# Designing a nanobody against a bacterial DUF3237 protein

A tryptophan on a β-strand is the most distinctive residue of our site, which lies on a bacterial DUF3237 domain-containing protein. Around it are arginines and loops rich in glycine.

Target sequence: MRDGIYRLRFQSPLGWGTGVLHIQGGRVWGGDGGFYYTGTQGHEGNRVTLEVRTYRHSQGRGLQTIFGQDEVHVRLIGTPDGDRIMCEGTADEVPGAQFIVELTWLTD

Starting nanobody: QVQLVESGGGLVQPGGRLRLSCAASGFTISDYVMQWYRQSPGTERELVAAIFPDDGDTDYGDSVKGRFTISRDNAKTTVYLEMNSLKPEDTATYYCSAAIDGFLYWGRGTQVTVSS

Modelled complex:
Amino acid sequence: MRDGIYRLRFQSPLGWGTGVLHIQGGRVWGGDGGFYYTGTQGHEGNRVTLEVRTYRHSQGRGLQTIFGQDEVHVRLIGTPDGDRIMCEGTADEVPGAQFIVELTWLTD
Amino acid sequence: QVQLVESGGGLVQPGGRLRLSCAASGFTISDYVMQWYRQSPGTERELVAAIFPDDGDTDYGDSVKGRFTISRDNAKTTVYLEMNSLKPEDTATYYCSAAIDGFLYWGRGTQVTVSS
């Protein structure tokens, strides 16, 4: 997986959201206006893997979050196609839920 | 304050058409994901359509692909759902939603009923 800054689009069972990831040397950082992300990036054969935790950093009084919880551990796998990687996966805290993630490389 | 107000629902016969509107205020609609959901009694809310902020890409639920079109008019601060070839299974309350900074904002919904 190419190191750099990625545009993030993600779908939980509650809908689509957006964010930014920075991937460097097998490590992942990122966030959006309500959550920050940390994790690791690896490989499974010719596919890429991401293992990411999300953490709330902002208050949304009485509002539903796109992740459904304040802290979520997401495990993703995807196949690169040029500058785009379509990933799918699950979250430990939401059994049976499917997460879809689109990553688009923006810059190094 | 974020506010979302849906309109345009009603009773329509199978094969008919409707256009829903979502009047938005308190934020710039082109900066965020705008979405339509629907819910029938006794079911979970279902994502119908989404429009993305950057290039205006769209995504649709499988059951509505090719029949429904989401769009936005930034000057009018309004999101639309064009619904064609309506079926009885499209009967639901339709909700407009904005995904702002990881939080979901919802309108009150507008009813669509498809029956003969």

None of these binders has been made or tested, so every structure and binding outcome is computed. Numbering is sequential along each chain and follows no antibody scheme.

At the start, binder residues V33, Q35, A50, F52 and D59 surround target W16. Aspartates in the binder's CDR2 loop pair with target R7 and R9, while CDR3 lies along the target's loops. Each candidate adds binder mutations to the reference, our best design so far, and is compared with it.

1. Binder F52, in CDR2, rests against target R9 and W16. What verdict would you give F52→L? Result: Unfavourable; predicted binding goes down. No reliable pose emerges, so new contacts cannot be assigned. Leucine probably lacks the flat face that suits packing against arginine and tryptophan. We keep F52.

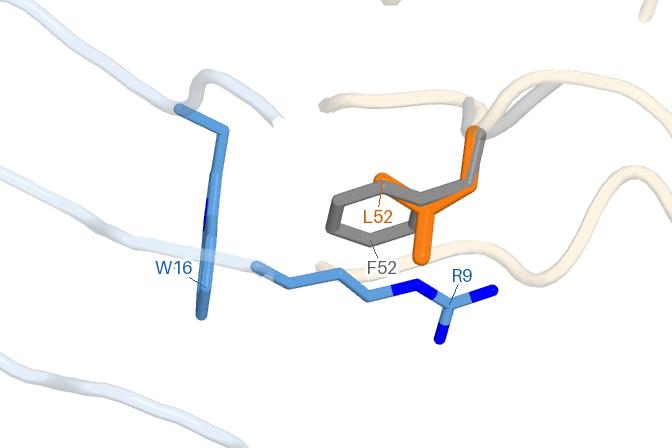
F52→L is laid onto the reference pose, with the old side chain gray, the new one orange and target R9 and W16 blue. The close-ups each come from a single predicted structure, whose polar contacts are dashed; the discussion ignores those that don't recur across predictions.

2. Binder D57, also in CDR2, forms a salt bridge with target R9. Is D57→A a gain or a loss, in your view? Result: Seemingly neither; the prediction is a wash. Alanine only grazes R9, and binder D54 loses its bridge to target R7. Neighbouring aspartates still pair with R9, which may make this charge dispensable. The reference stays.

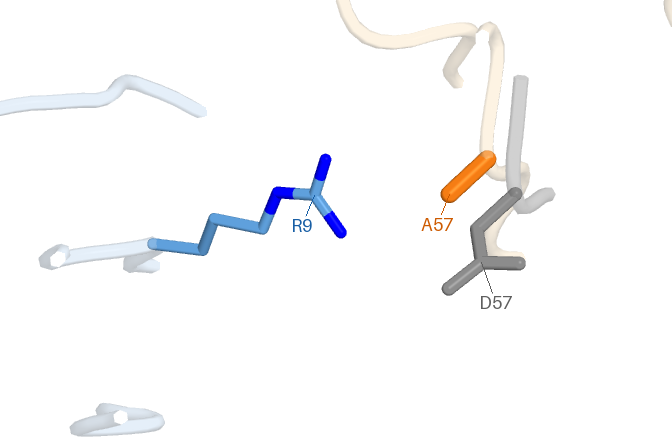
D57→A is shown beside target R9.

3. In CDR3, G102 makes a backbone hydrogen bond with target I66, and Y105 leans on target L63. Will the target be bound less tightly after G102→D + Y105→R? Result: Yes, less tightly, by prediction, and we drop both. The candidate cannot be placed with confidence. Either new charge could be costly to shield from water, but we cannot separate their effects.

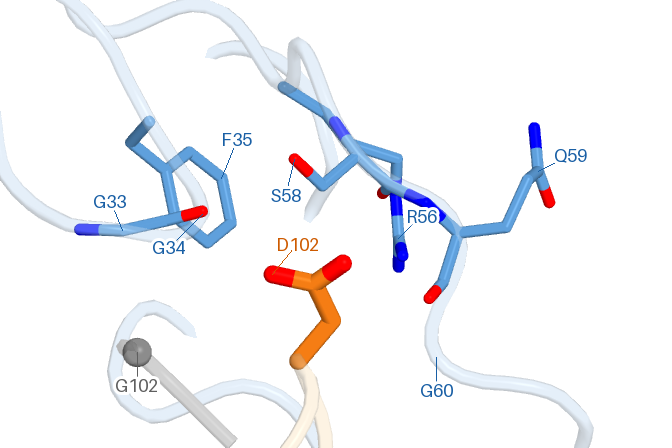
G102→D is laid onto the reference pose near target G33, G34, F35 and R56.

4. V33 in CDR1 touches target W16 and G17, while A99 in CDR3 just reaches that tryptophan. What is your verdict on V33→I + A99→V? Result: Unfavourable; modelled binding falls, and neither is kept. The binding geometry is uncertain. Two larger, branched side chains may together crowd the target strand.

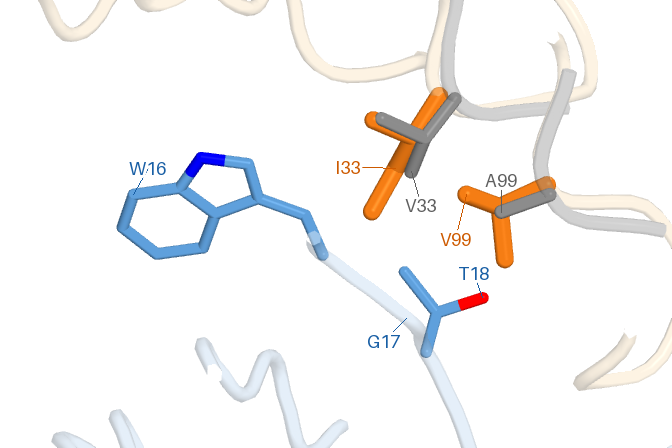
V33→I + A99→V is shown with target W16, G17 and T18.

5. In CDR3, F103 lies against target G34, R56, S58, Q59, G60, L63 and T65. Its neighbour L104 touches target L14, Q64 and I66, bonding backbone to backbone with Q64. Would you call F103→W + L104→A a gain or a loss? Result: A predicted loss, so the reference stands. No dependable complex emerges. Tryptophan may be too bulky, or alanine may leave a hydrophobic patch uncovered.

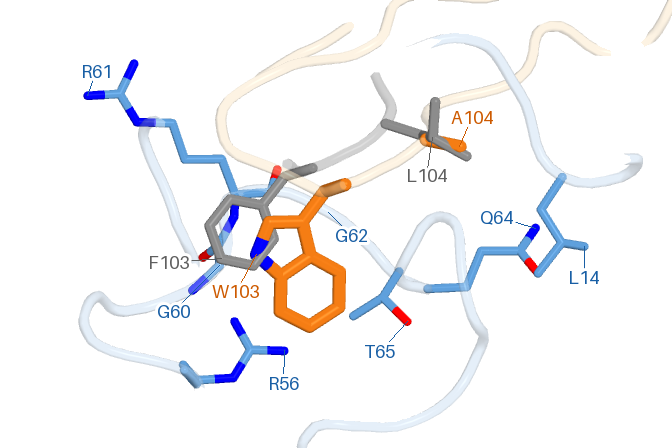
F103→W + L104→A is shown with target L14, R56, G60, Q64 and T65.

6. Return to binder Y105, which rests on target L63. Will binding be less tight after Y105→H? Result: No, it is predicted to be tighter, and this becomes the reference. Histidine keeps a ring against L63. Yet binder D54 loses its bridges to target R7 and R9, and framework W106 loses its hydrogen bond to target Q64. The contacts do not explain the gain.

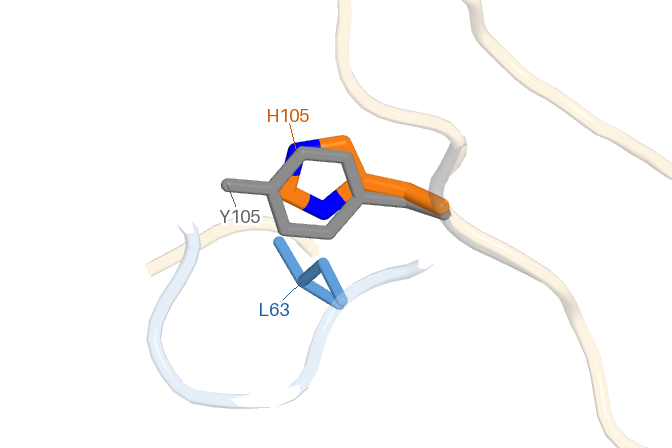
Y105→H is shown beside target L63.

7. Binder F52 still meets target R9 and W16. How would you judge F52→S? Result: Very unfavourable; computed binding drops sharply, and F52 stays. There is no trustworthy pose to inspect. Small, polar serine presumably gives up even more packing than leucine does.

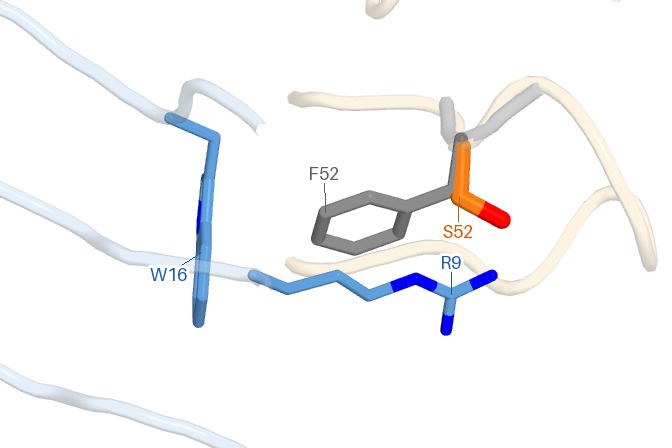
F52→S is laid onto the reference pose beside target R9 and W16.

8. Next to F52 and its target partners R9 and W16, binder P53 touches target T18. Is F52→Y + P53→E a gain or a loss? Result: A large predicted loss, and we discard it. Its placement is unresolved. Tyrosine preserves the ring, so the trouble may be its hydroxyl, the new charge, or the loss of proline's restraint on CDR2.

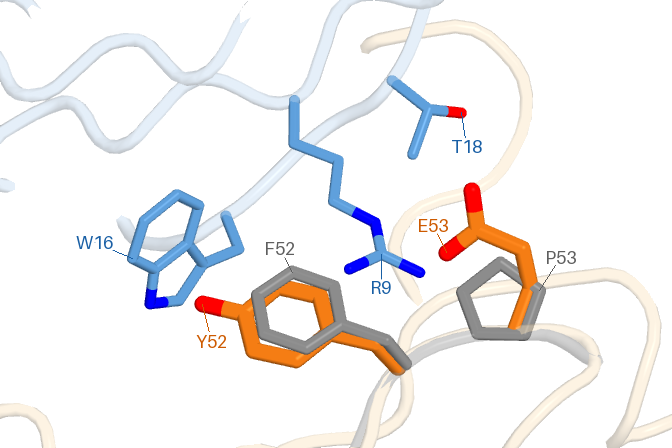
F52→Y + P53→E is laid onto the reference pose with target R9, W16 and T18.

9. Binder V33 contacts target W16 and G17, and D59 in CDR2 both touches and hydrogen-bonds to W16. Binder L104 meets target L14, Q64 and I66. Will the target be held less tightly after V33→I + D59→S + L104→V? Result: Yes, far less tightly in the prediction, so none is retained. No convincing pose is found. The shorter side chains at 59 and 104 may fall short of their partners, though isoleucine could also contribute.

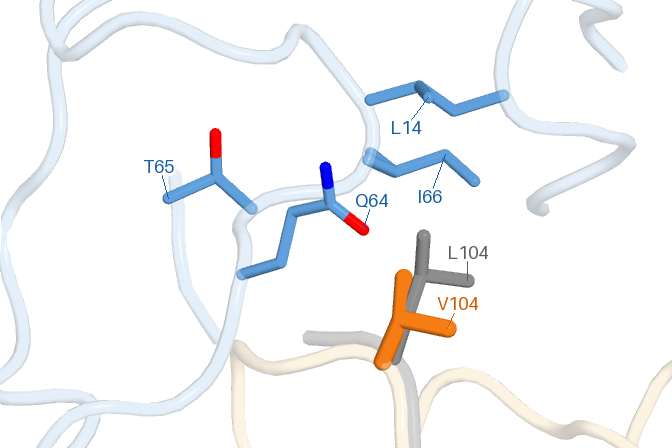
L104→V is laid onto the reference pose among target L14, Q64, T65 and I66.

10. Binder A99 makes only glancing contact with target W16. What verdict does A99→G deserve? Result: Unfavourable; expected binding goes down, and the reference is unchanged. The pose is in doubt. Even a lightly engaged methyl group may matter, perhaps because glycine lets the base of CDR3 move more freely.

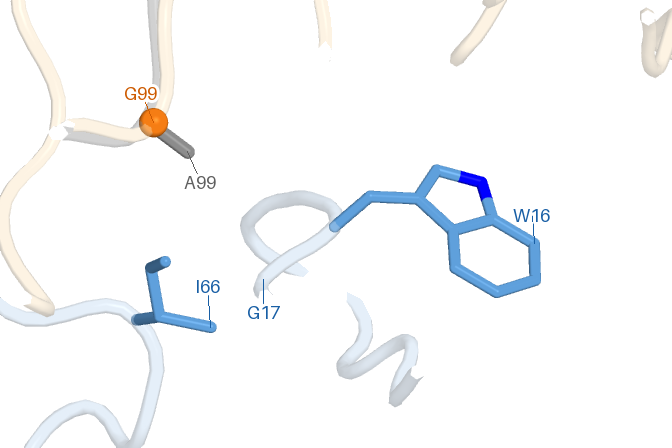
A99→G is shown with target W16, G17 and I66.

11. Consider binder V33 alone, against target W16 and G17. Do you expect a gain or a loss from V33→P? Result: Seemingly a loss, as computed, so valine stays. The nanobody has no settled position. Proline is similar in size, but it removes a backbone hydrogen-bond donor and may distort CDR1.

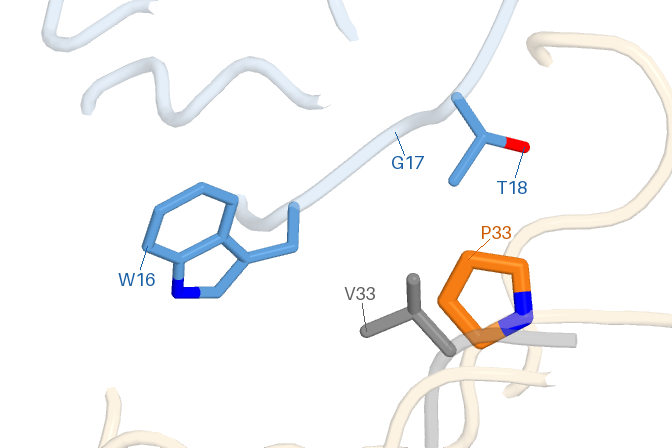
V33→P is shown with target W16, G17 and T18.

12. Binder A99 brushes target W16, while binder F103 spans target R56, S58, Q59, G60, L63 and T65. Will binding be less tight after A99→N + F103→L? Result: No, it is predicted to be far tighter, and both enter the reference. N99 hydrogen-bonds to the backbone of target W16, while L103 retains target R56, G60 and L63. Framework L47 gains contact with target G15 and W16, and binder F52 with target T18. An amide suits an exposed strand backbone, so the new bond is a plausible cause, although neither mutation is tried alone.

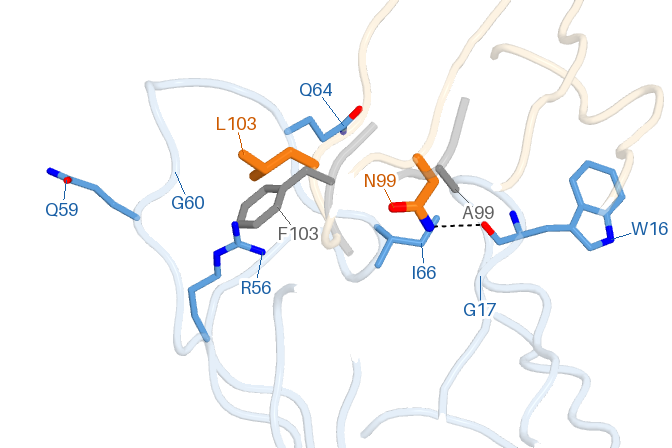
A99→N + F103→L is shown with target W16, G17, R56, Q59 and G60.

13. Binder F52 now touches target R9, W16 and T18. Binder L104 sits against target L14, T65 and I66 and bonds to the Q64 backbone. What is your verdict on F52→W + L104→E? Result: Very unfavourable; predicted binding falls steeply, and we keep neither. No pose is secure enough to read. Glutamate probably suits the hydrophobic patch poorly, and tryptophan may overfill position 52.

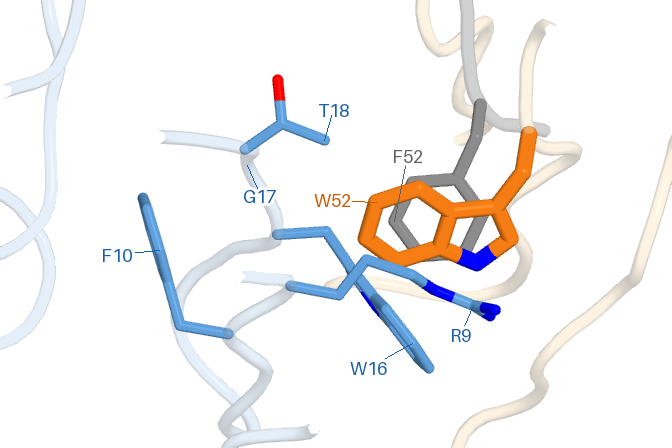
F52→W is shown with target R9, F10, W16, G17 and T18.

14. Binder D54 now has no lasting target contact. In CDR3, G102 bonds to the backbone of target I66, and L103 touches target R56, G60 and L63. Is D54→S + G102→S + L103→F a gain or a loss? Result: A predicted gain, and all three pass into the reference. S102 keeps the backbone bond, adds a hydrogen bond to target D32 and touches target F35. The restored F103 regains target S58, Q59 and T65. S54 remains unengaged, while binder D55 gains a salt bridge to target R7. The fuller CDR3 contact may explain the improvement, but we cannot credit any one mutation.

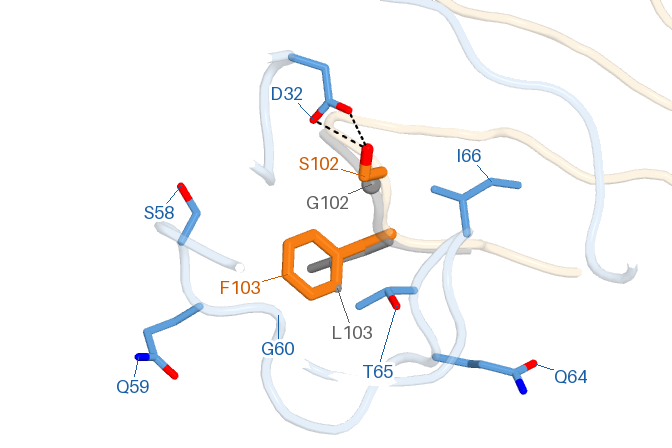
G102→S + L103→F is shown with target D32, S58, Q59, G60, T65 and I66.

15. Binder L104 still nestles against target L14, T65 and I66, with its backbone bonded to target Q64. Will the target be bound less tightly after L104→F? Result: Yes, much less tightly as modelled, so leucine stays. Phenylalanine keeps those contacts and reaches target G15, while framework Y37 loses its packing against that glycine. The ring may intrude on Y37, though this exchange hardly explains so large a loss.

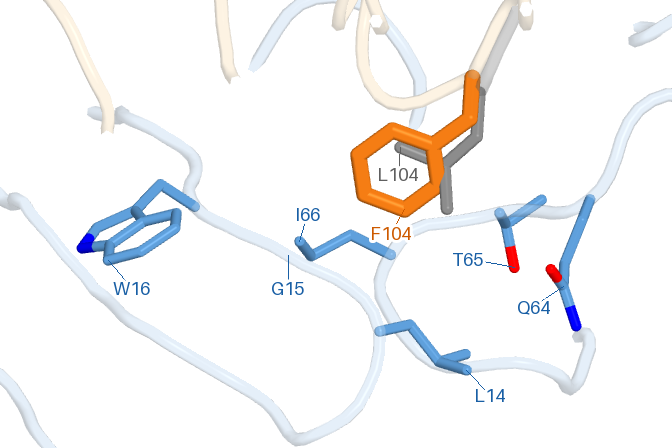
L104→F is shown with target L14, G15, W16, Q64, T65 and I66.

16. Binder D59 touches and hydrogen-bonds to target W16. In CDR3, D101 rests on target G33 and shares a backbone hydrogen bond with target G34. How would you judge D59→H + D101→I? Result: Very unfavourable; computed binding is much weaker, and the reference holds. H59 still touches W16, I101 still touches G33, and binder Q35 gains contact with target G15. Both hydrogen bonds disappear, however, which suggests that packing cannot replace them.

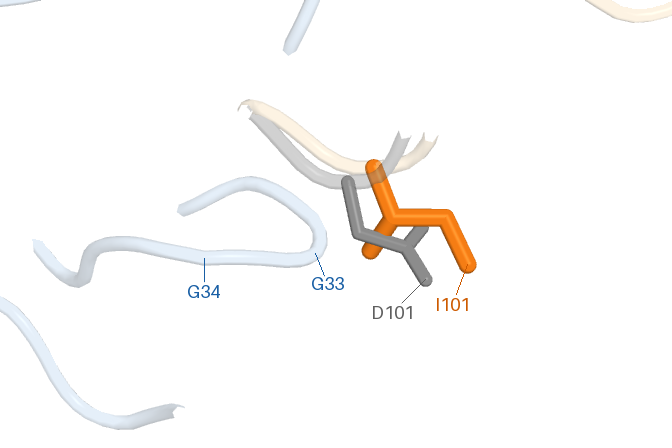
D101→I is shown beside target G33 and G34.

17. Binder V33 and F52 together cover target R9, W16, G17 and T18, while binder D101 meets target G33 and G34. Would you call V33→F + F52→Y + D101→H a gain or a loss? Result: A heavy predicted loss, and none is adopted. The complex cannot be modelled reliably. Three larger side chains may be more than this close-fitting surface can accommodate.

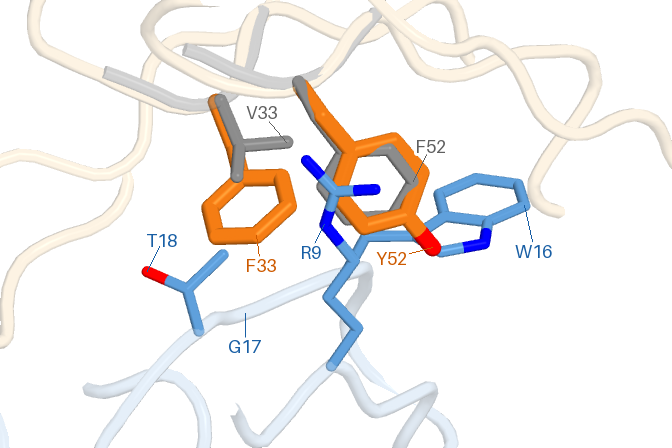
V33→F + F52→Y is laid onto the reference pose with target R9, W16, G17 and T18.

The best design overall is candidate 14, which differs from the start by D54→S + A99→N + G102→S + Y105→H. It is predicted to bind far better than the starting nanobody, and its interface is modelled with confidence.

Final sequence: QVQLVESGGGLVQPGGRLRLSCAASGFTISDYVMQWYRQSPGTERELVAAIFPSDGDTDYGDSVKGRFTISRDNAKTTVYLEMNSLKPEDTATYYCSANIDSFLHWGRGTQVTVSS

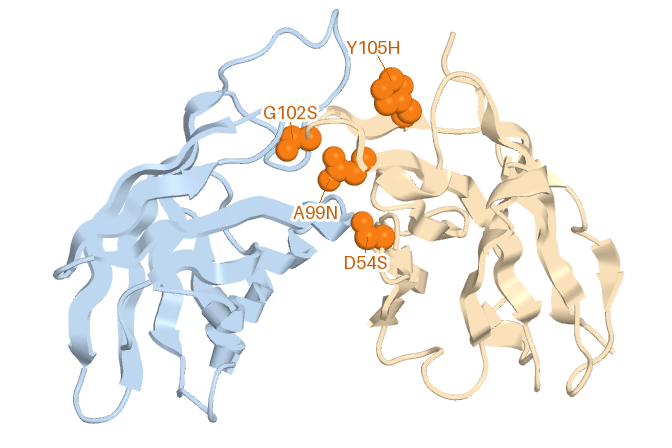
The whole final complex shows the target in pale blue and the binder in pale orange, with side chains that differ from the start as orange spheres.

So what does this target want? Around target W16, the predictions favour a close hydrophobic surround of binder V33, L47, A50 and F52, with a hydrogen bond from D59. They also favour polar side chains that reach the nearby target backbone, as binder Q35, Y37 and N99 do. Acidic CDR2 residues complement target R7 and R9, although not every aspartate appears necessary.

Along the target's loops, the predictions favour backbone hydrogen bonds from binder positions 101, 102 and 104. The best combination has a small, polar serine at 102, a hydrophobic residue at 103 (phenylalanine, though leucine is accommodated), leucine at 104 and histidine at 105.

The predictions argue against losing the ring at binder position 52, and against proline at 33, glycine at 99 or phenylalanine at 104. With less certainty, because those mutations come in groups, they also discourage extra hydrophobic bulk around target W16, a short or charged side chain at binder position 104, and giving up the hydrogen bonds of binder D59 and D101.